The starting design is a nanobody that lies against the helices and a neighboring loop of a phage gp6-like head-tail connector protein from Bacillota.

Target sequence: MLTIEEVKQYLHLDSDAEDDYLRILILLAGEMCENYTRLAMPDELPESYKQAMLVCIGYFFEQRDGTKNGVPSIFYTLLRPYRKAAF

Starting nanobody: EVQLVESGGGLVQAGESLRLSCAASGSISDLGVVGWYRQPPGKQREGVAAIAGGGGTGYAESVKGRFAISKANAKNTVYLQMNSLRPEDTAVYYCKVHDSDGEYWGQGTQVTVSS

Computed backbone of the complex, before any changes:
Amino acid sequence: MLTIEEVKQYLHLDSDAEDDYLRILILLAGEMCENYTRLAMPDELPESYKQAMLVCIGYFFEQRDGTKNGVPSIFYTLLRPYRKAAF
Amino acid sequence: EVQLVESGGGLVQAGESLRLSCAASGSISDLGVVGWYRQPPGKQREGVAAIAGGGGTGYAESVKGRFAISKANAKNTVYLQMNSLRPEDTAVYYCKVHDSDGEYWGQGTQVTVSS
């Protein structure tokens, strides 16, 4: 499970000022991961899965209107080992 | 400055549905990330659902499969369809826009689900 504290550590944030935004970015990143892997998010996240979520969150955090443009390609590379094959 | 007005809350019985609306005043030609939050009685506010400017969505685990967020850009309005409501969904629901120009909250709308 990715925590807001892990996200804040990744972004080098030391206050609660962005907590509301970070909480919904976690939701968005989670859905993007599940869509790509075709599996429900595991209860215990592997580290590269966490890193994919963090990359997604960091990109959206830095580019608030950039959520229209998708995510960096490393996101998919980090998640590929966890992807269920189609059919 | 953008103002947000939530509507659609009310008192319903468990299993029923409600549709919340979050209408923006002023000019928002491209919305940033819009989130729905809720604050249950005596608890901290929590994220419920989000919709990105490009249309991607995300949901809290407790509402997946029951709630659906959508956006009508021509109306500057975001909706939260809440199906199969449960007593634990009782809360004040808020929408919030997270845009490059700032963050804007709605006033909140009460949703009460009785068993």

Numbering runs sequentially along each chain, not by an antibody scheme. Structures and outcomes alike are computed, and none has been tested experimentally.

The binder's V33, A50, A52 and H98 together cover a hydrophobic patch formed by the target's Y21, I24 and L28. Framework residues Y37, R45 and W105, with K96 of CDR3, surround the target's D20. At the target loop, binder D30 pairs with K68, the G53 backbone hydrogen-bonds to T67, and E103 pairs with R64. Each design below is compared with the parent sequence, the best one up to that point.

What do V33M, G35Q and A52Y do together? They are predicted to destabilize the complex severely, and no reliable pose emerges. In the parent, binder V33 and A52 rest on the hydrophobic patch, while G35 grazes target I24. All three replacements are larger, so crowding is plausible, though no single change can be blamed.

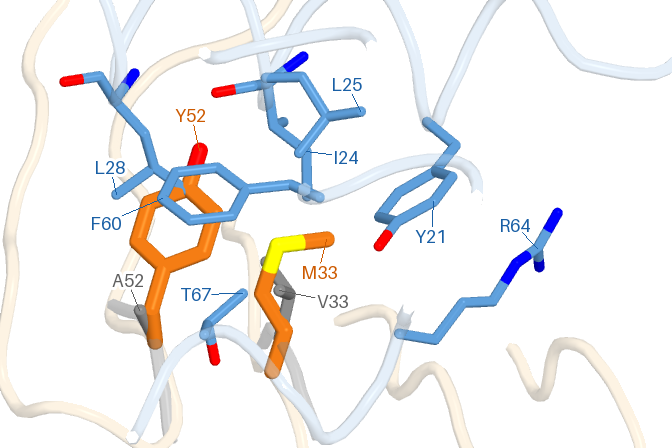
A52Y and V33M laid onto the parent's pose near target Y21, I24, L28 and T67, with old side chains gray, new ones orange and target residues blue. In every panel, a dashed line is a polar contact in that particular model; the text goes by what most predictions agree on, which may be fewer bonds.

How do L31F and D101S fare? The pair is predicted to be harmless but brings no gain, so the parent stays. Neither binder position, in CDR1 and CDR3 respectively, keeps steady contact with the target before or after, which probably explains the indifference.

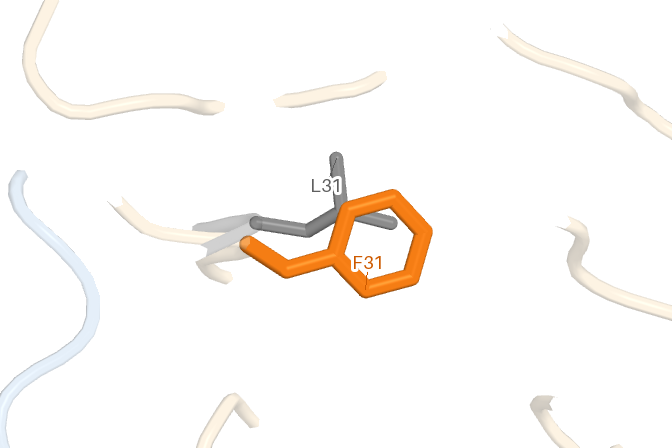
L31F, with no target residue close enough to be drawn.

What follows from A52V and G54E in CDR2? Predicted affinity is lower, and the pose becomes uncertain. Binder A52 sat against target L28 and T67, with G54 skimming T67 and K68. A branched valine may not fit the alanine's space, or the turn may need glycine's flexibility.

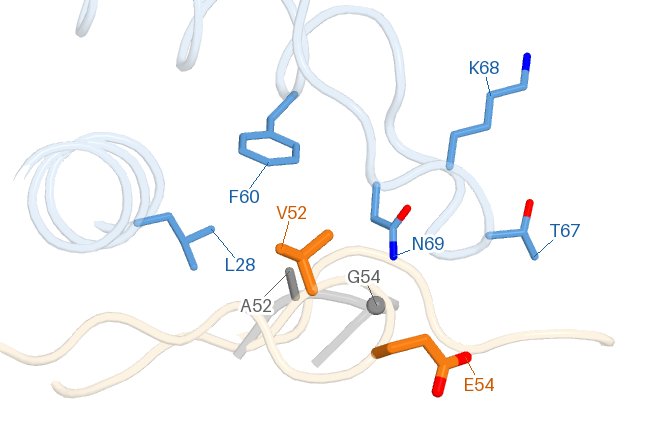
A52V and G54E near target L28, F60, T67 and K68.

What if CDR2 takes G54A and G58Q? The result is a large predicted loss, without a dependable pose. Binder G54 lay beside the target loop and G58 lightly touched helix residues L27, L28 and E31. A glycine with little contact can still matter, perhaps because it lets the backbone approach closely.

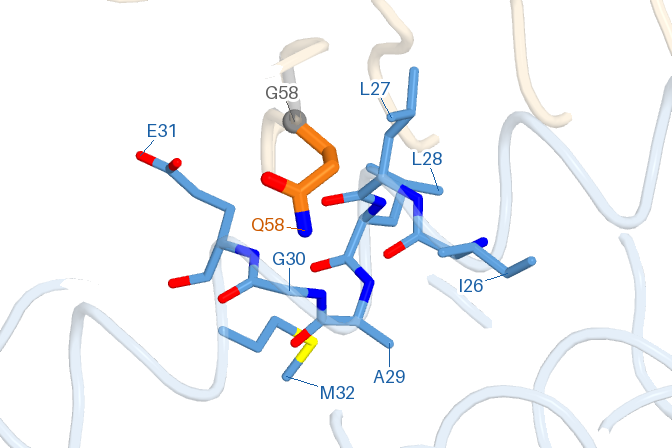
G58Q laid onto the parent's pose near target L27, L28 and E31.

What is the effect of D30E with G53L? The predicted effect is negative. Binder position 30 gives up its salt bridge to target K68, and position 53 its backbone hydrogen bond to T67. The new residues merely brush the loop around D65, while binder A52 leaves target T67 and H98 leaves I24. Polar links disappear with little to replace them.

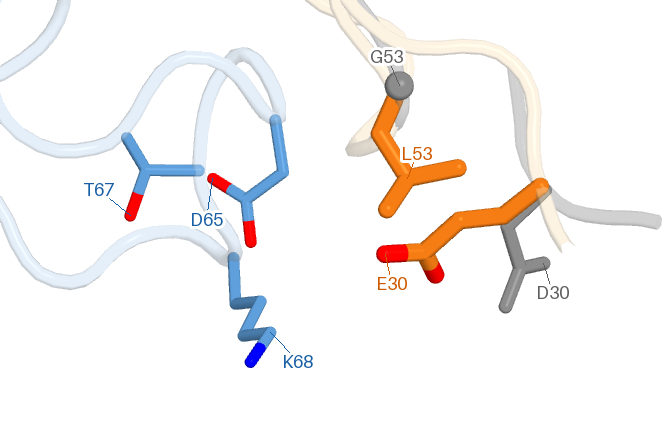
G53L and D30E near target D65, T67 and K68.

Where do Y59S and H98L lead? They are predicted to be very harmful, and the binder cannot be placed with confidence. Its Y59 only grazed target L27 and E31, whereas H98 lay against D20, Y21 and I24. Leucine may fit that partly polar spot poorly, but the two changes cannot be separated.

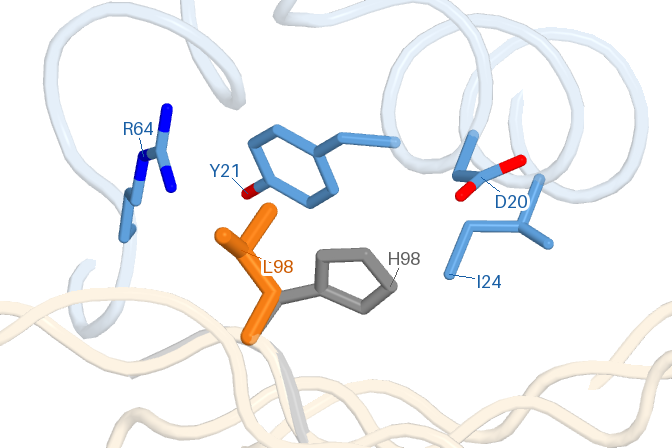
H98L laid onto the parent's pose near target D20, Y21 and I24.

How does the complex respond to G56F and Y59N? Predicted affinity is higher, and this design becomes the parent sequence. Binder G56 hardly reached target L28, but F56 rests on M32, a good hydrophobic partner for a ring. N59 hydrogen-bonds to target E31 through both backbone and side chain, where tyrosine made only glancing contact. Binder A60 also settles on target L27, although A50 leaves L28. Either change, or both, could supply the gain.

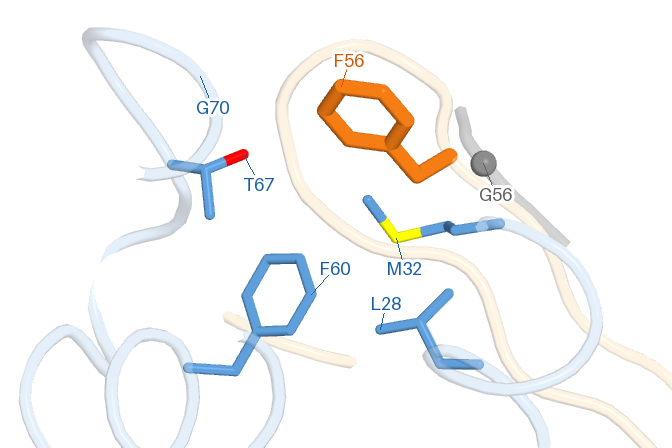
G56F near target L28, M32, F60 and G70.

What happens with D30R and H98D? This pair is predicted to destabilize the complex strongly. In the new parent, binder D30 only brushes target D65, and arginine does the same. Position 98 stays against target Y21, but binder E103 loses its salt bridge to R64. These modest differences do not explain so large a drop.

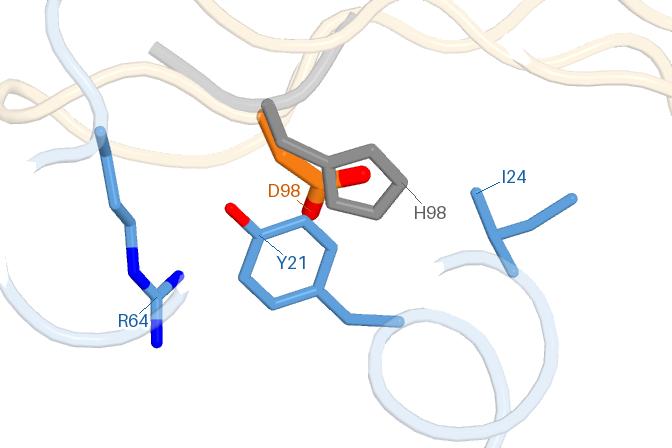
H98D near target Y21, I24 and R64.

What comes of G54T and T57A? The design is a predicted loss. Binder T54 adds a hydrogen bond to the backbone of target T67 and leans on T67 and K68, while position 57 remains marginal. Target E31 gains a salt bridge from binder K64 but loses its hydrogen bonds to N59. The new contacts apparently do not make up for that.

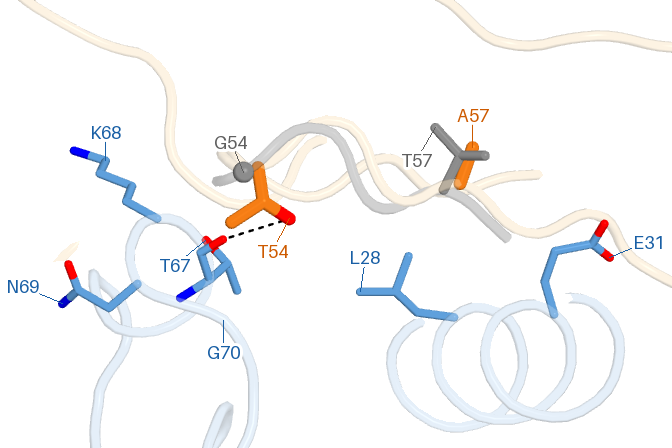
G54T and T57A near target L28, E31, T67 and K68.

What about D30R, G53N and D99T? Together they are predicted to stabilize the complex, and all three pass into the parent sequence. Binder R30 now forms a backbone-to-backbone hydrogen bond with target G66. N53 trades the glycine's bond to T67 for close contact with G66 and a hydrogen bond to its backbone. Position 99 still only skims target R64. Exposed loop backbone suits an amide partner such as asparagine, though no change is isolated here.

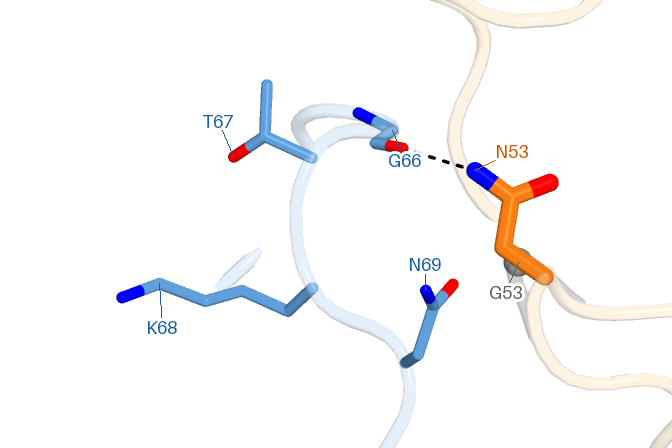
G53N near target G66, T67, K68 and N69.

What do F56I and S100E bring? Their predicted effect is negative. Binder F56 covered target M32 and G70; isoleucine keeps M32 but turns to F60. Binder A50 regains target L28, yet V33 loses its contact with F60 and N59 its bonds to E31. Meanwhile E100 presses against target D65, which serine hardly touched, and the like charges probably repel.

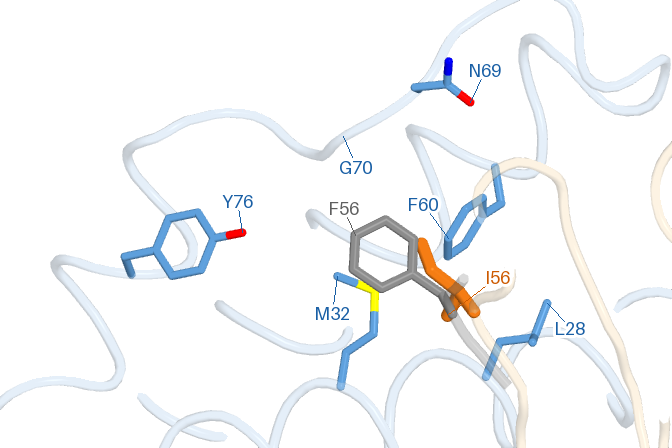
F56I near target L28, M32, F60 and G70.

How do H98Y and S100W in CDR3 compare with the parent? Predicted affinity falls. Binder Y98 lies against target Y21 as histidine did, and W100 adds contact with D65. Covering a carboxylate with a bulky ring may be costly, but the contacts offer no clear explanation.

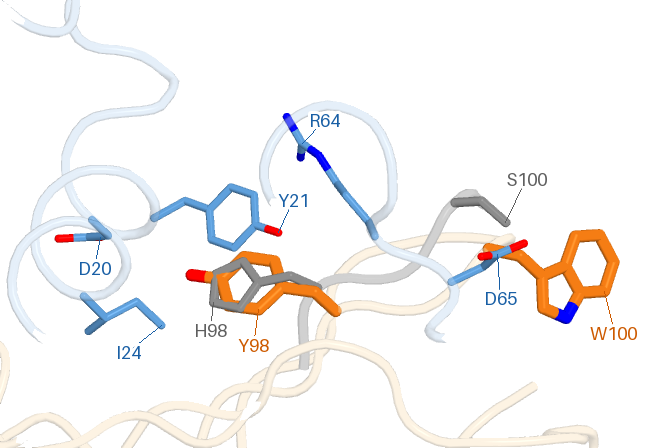
H98Y and S100W near target Y21, R64 and D65.

What results from L31P and G58V? Together they are predicted to be very harmful. Binder position 31 still just skims target R64 and G66, but V58 bears on L27 and L28, where glycine sat lightly. The pose shifts, breaking the hydrogen bonds from binder Y37 to target D20 and from N59 to E31. The valine may wedge the surfaces apart, and proline could also distort CDR1.

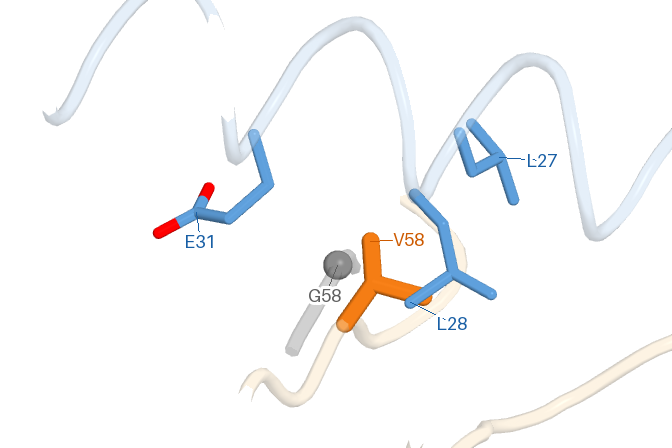
G58V near target L27, L28 and E31.

Where do V33M, N59A and E103P leave the design? They amount to a predicted loss. Binder M33 keeps target Y21 and F60 but exchanges L25 for L28. A59 retains only the backbone bond to target E31, and P103 forfeits the salt bridge to R64 while escaping the like charge of E18. Binder S100 gains a backbone bond to target D65, but E61 nears the similarly charged E34. Weaker polar pairing is one plausible cause.

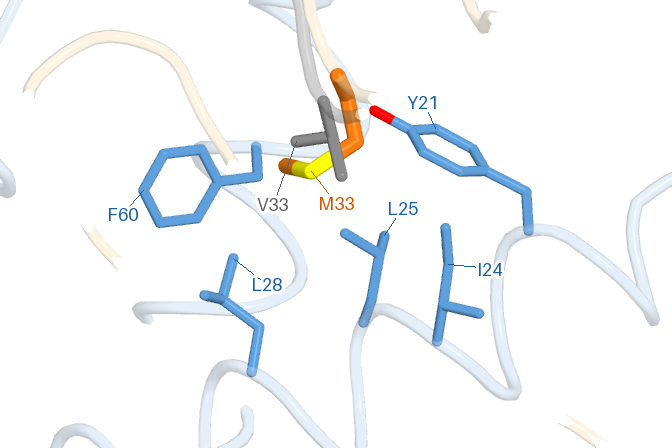
V33M near target Y21, L25, L28 and F60.

What happens when CDR2 receives G54Q, F56L and G58E? Predicted affinity is much lower, with no trustworthy pose. In the parent, binder G54 sits by target N69, F56 covers M32 and G70, and G58 faces L27, L28 and E31. A glutamate at 58 would bring bulk and like charge near E31, fitting the idea that this spot has little room.

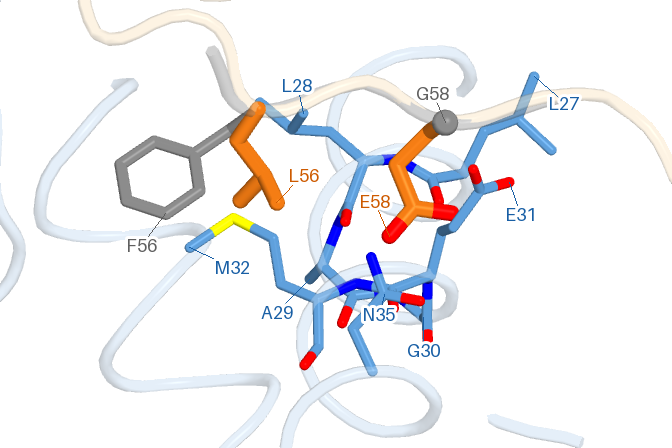
F56L and G58E laid onto the parent's pose near target L27, L28, E31 and M32.

How does F56L fare alongside S29E? The combination is predicted to destabilize the complex. Binder E29 loses serine's faint contact with target G66, and L56 holds M32 but no longer reaches G70. Leucine may cover this surface less well than a flat ring.

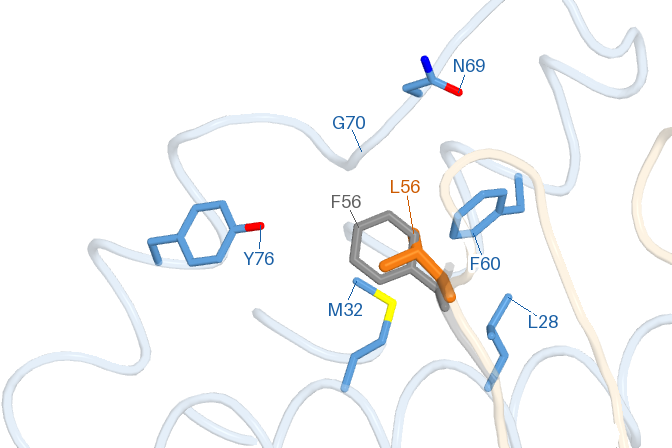
F56L near target L28, M32, F60 and G70.

And what if F56L is paired with H98D? The predicted effect is negative. Binder L56 now touches target L28, E31, M32 and F60 instead of M32 and G70, while position 98 stays on Y21. Binder V33 and A50 gain target L28, but V33 leaves F60 and N59 loses its bonds to E31. The resemblance to the F56I design suggests that an aliphatic residue here can disturb its neighbors.

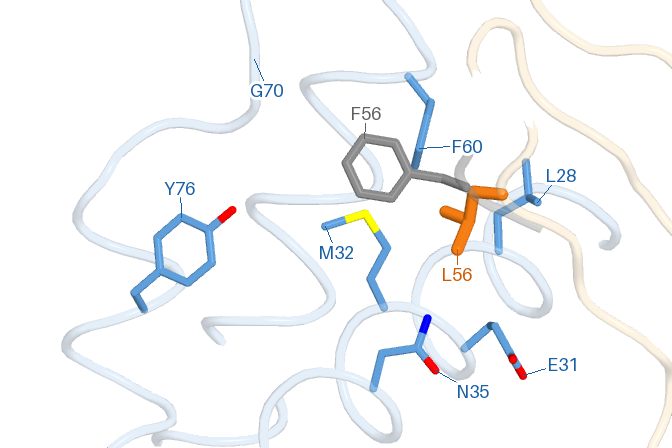
F56L near target L28, E31, M32 and F60.

What do L31F and H98D do together? They give a predicted gain and are both kept. Binder F31 lightly touches target D65 as well as R64 and G66, and G54 gains a backbone hydrogen bond to N69. D98 stays on target Y21 but lies near the like charge of E18, while binder E103 loses both its own approach to E18 and its salt bridge to R64. These contacts do not clearly explain the gain. Both changes appeared earlier in designs that did not improve, so context seems to matter.

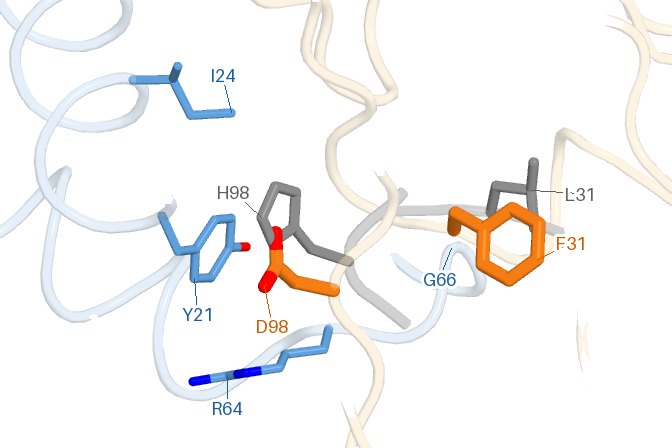
H98D and L31F near target Y21, I24, R64 and G66.

This last design is the best overall, with a confidently modelled interface and much higher predicted affinity than the start. It carries D30R, L31F, G53N, G56F, Y59N, H98D and D99T.

Final nanobody: EVQLVESGGGLVQAGESLRLSCAASGSISRFGVVGWYRQPPGKQREGVAAIANGGFTGNAESVKGRFAISKANAKNTVYLQMNSLRPEDTAVYYCKVDTSDGEYWGQGTQVTVSS

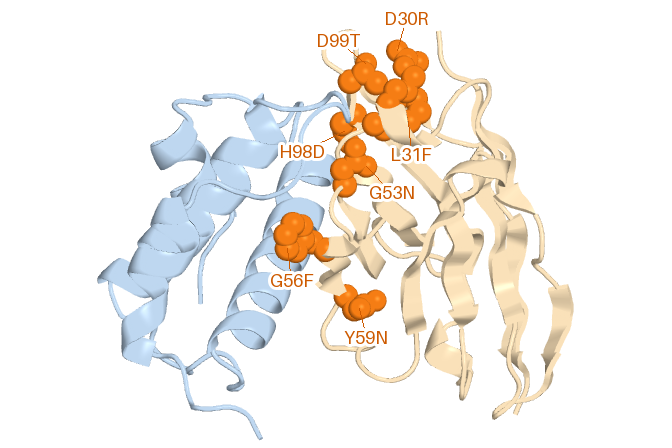
The whole final complex, with the target pale blue, the binder pale orange and side chains that differ from the start as orange spheres.

For this target, the predictions favor compact hydrophobic residues at binder positions 33, 50 and 52, over the target's Y21, I24, L25, L28 and F60. They favor phenylalanine at 56 against target M32 and G70, and asparagine at 59 to hydrogen-bond with E31. The target loop is best met with hydrogen bonds to its backbone, from binder N53 and the main chain of R30 and G32, with the G54 backbone reaching N69. Framework contacts persist from the start: binder Y37, R45 and W105 around target D20, and binder K64 paired with E34. F31 and D98 are supported only as a pair.

The predictions argue against replacing binder G54 or G58, enlarging V33 or A52, making position 56 aliphatic, or putting acid or bulk at 100 beside target D65. Because every design combines changes, these are patterns rather than isolated effects. Added contact is not enough, especially when it comes at the cost of the hydrogen bonds to target E31.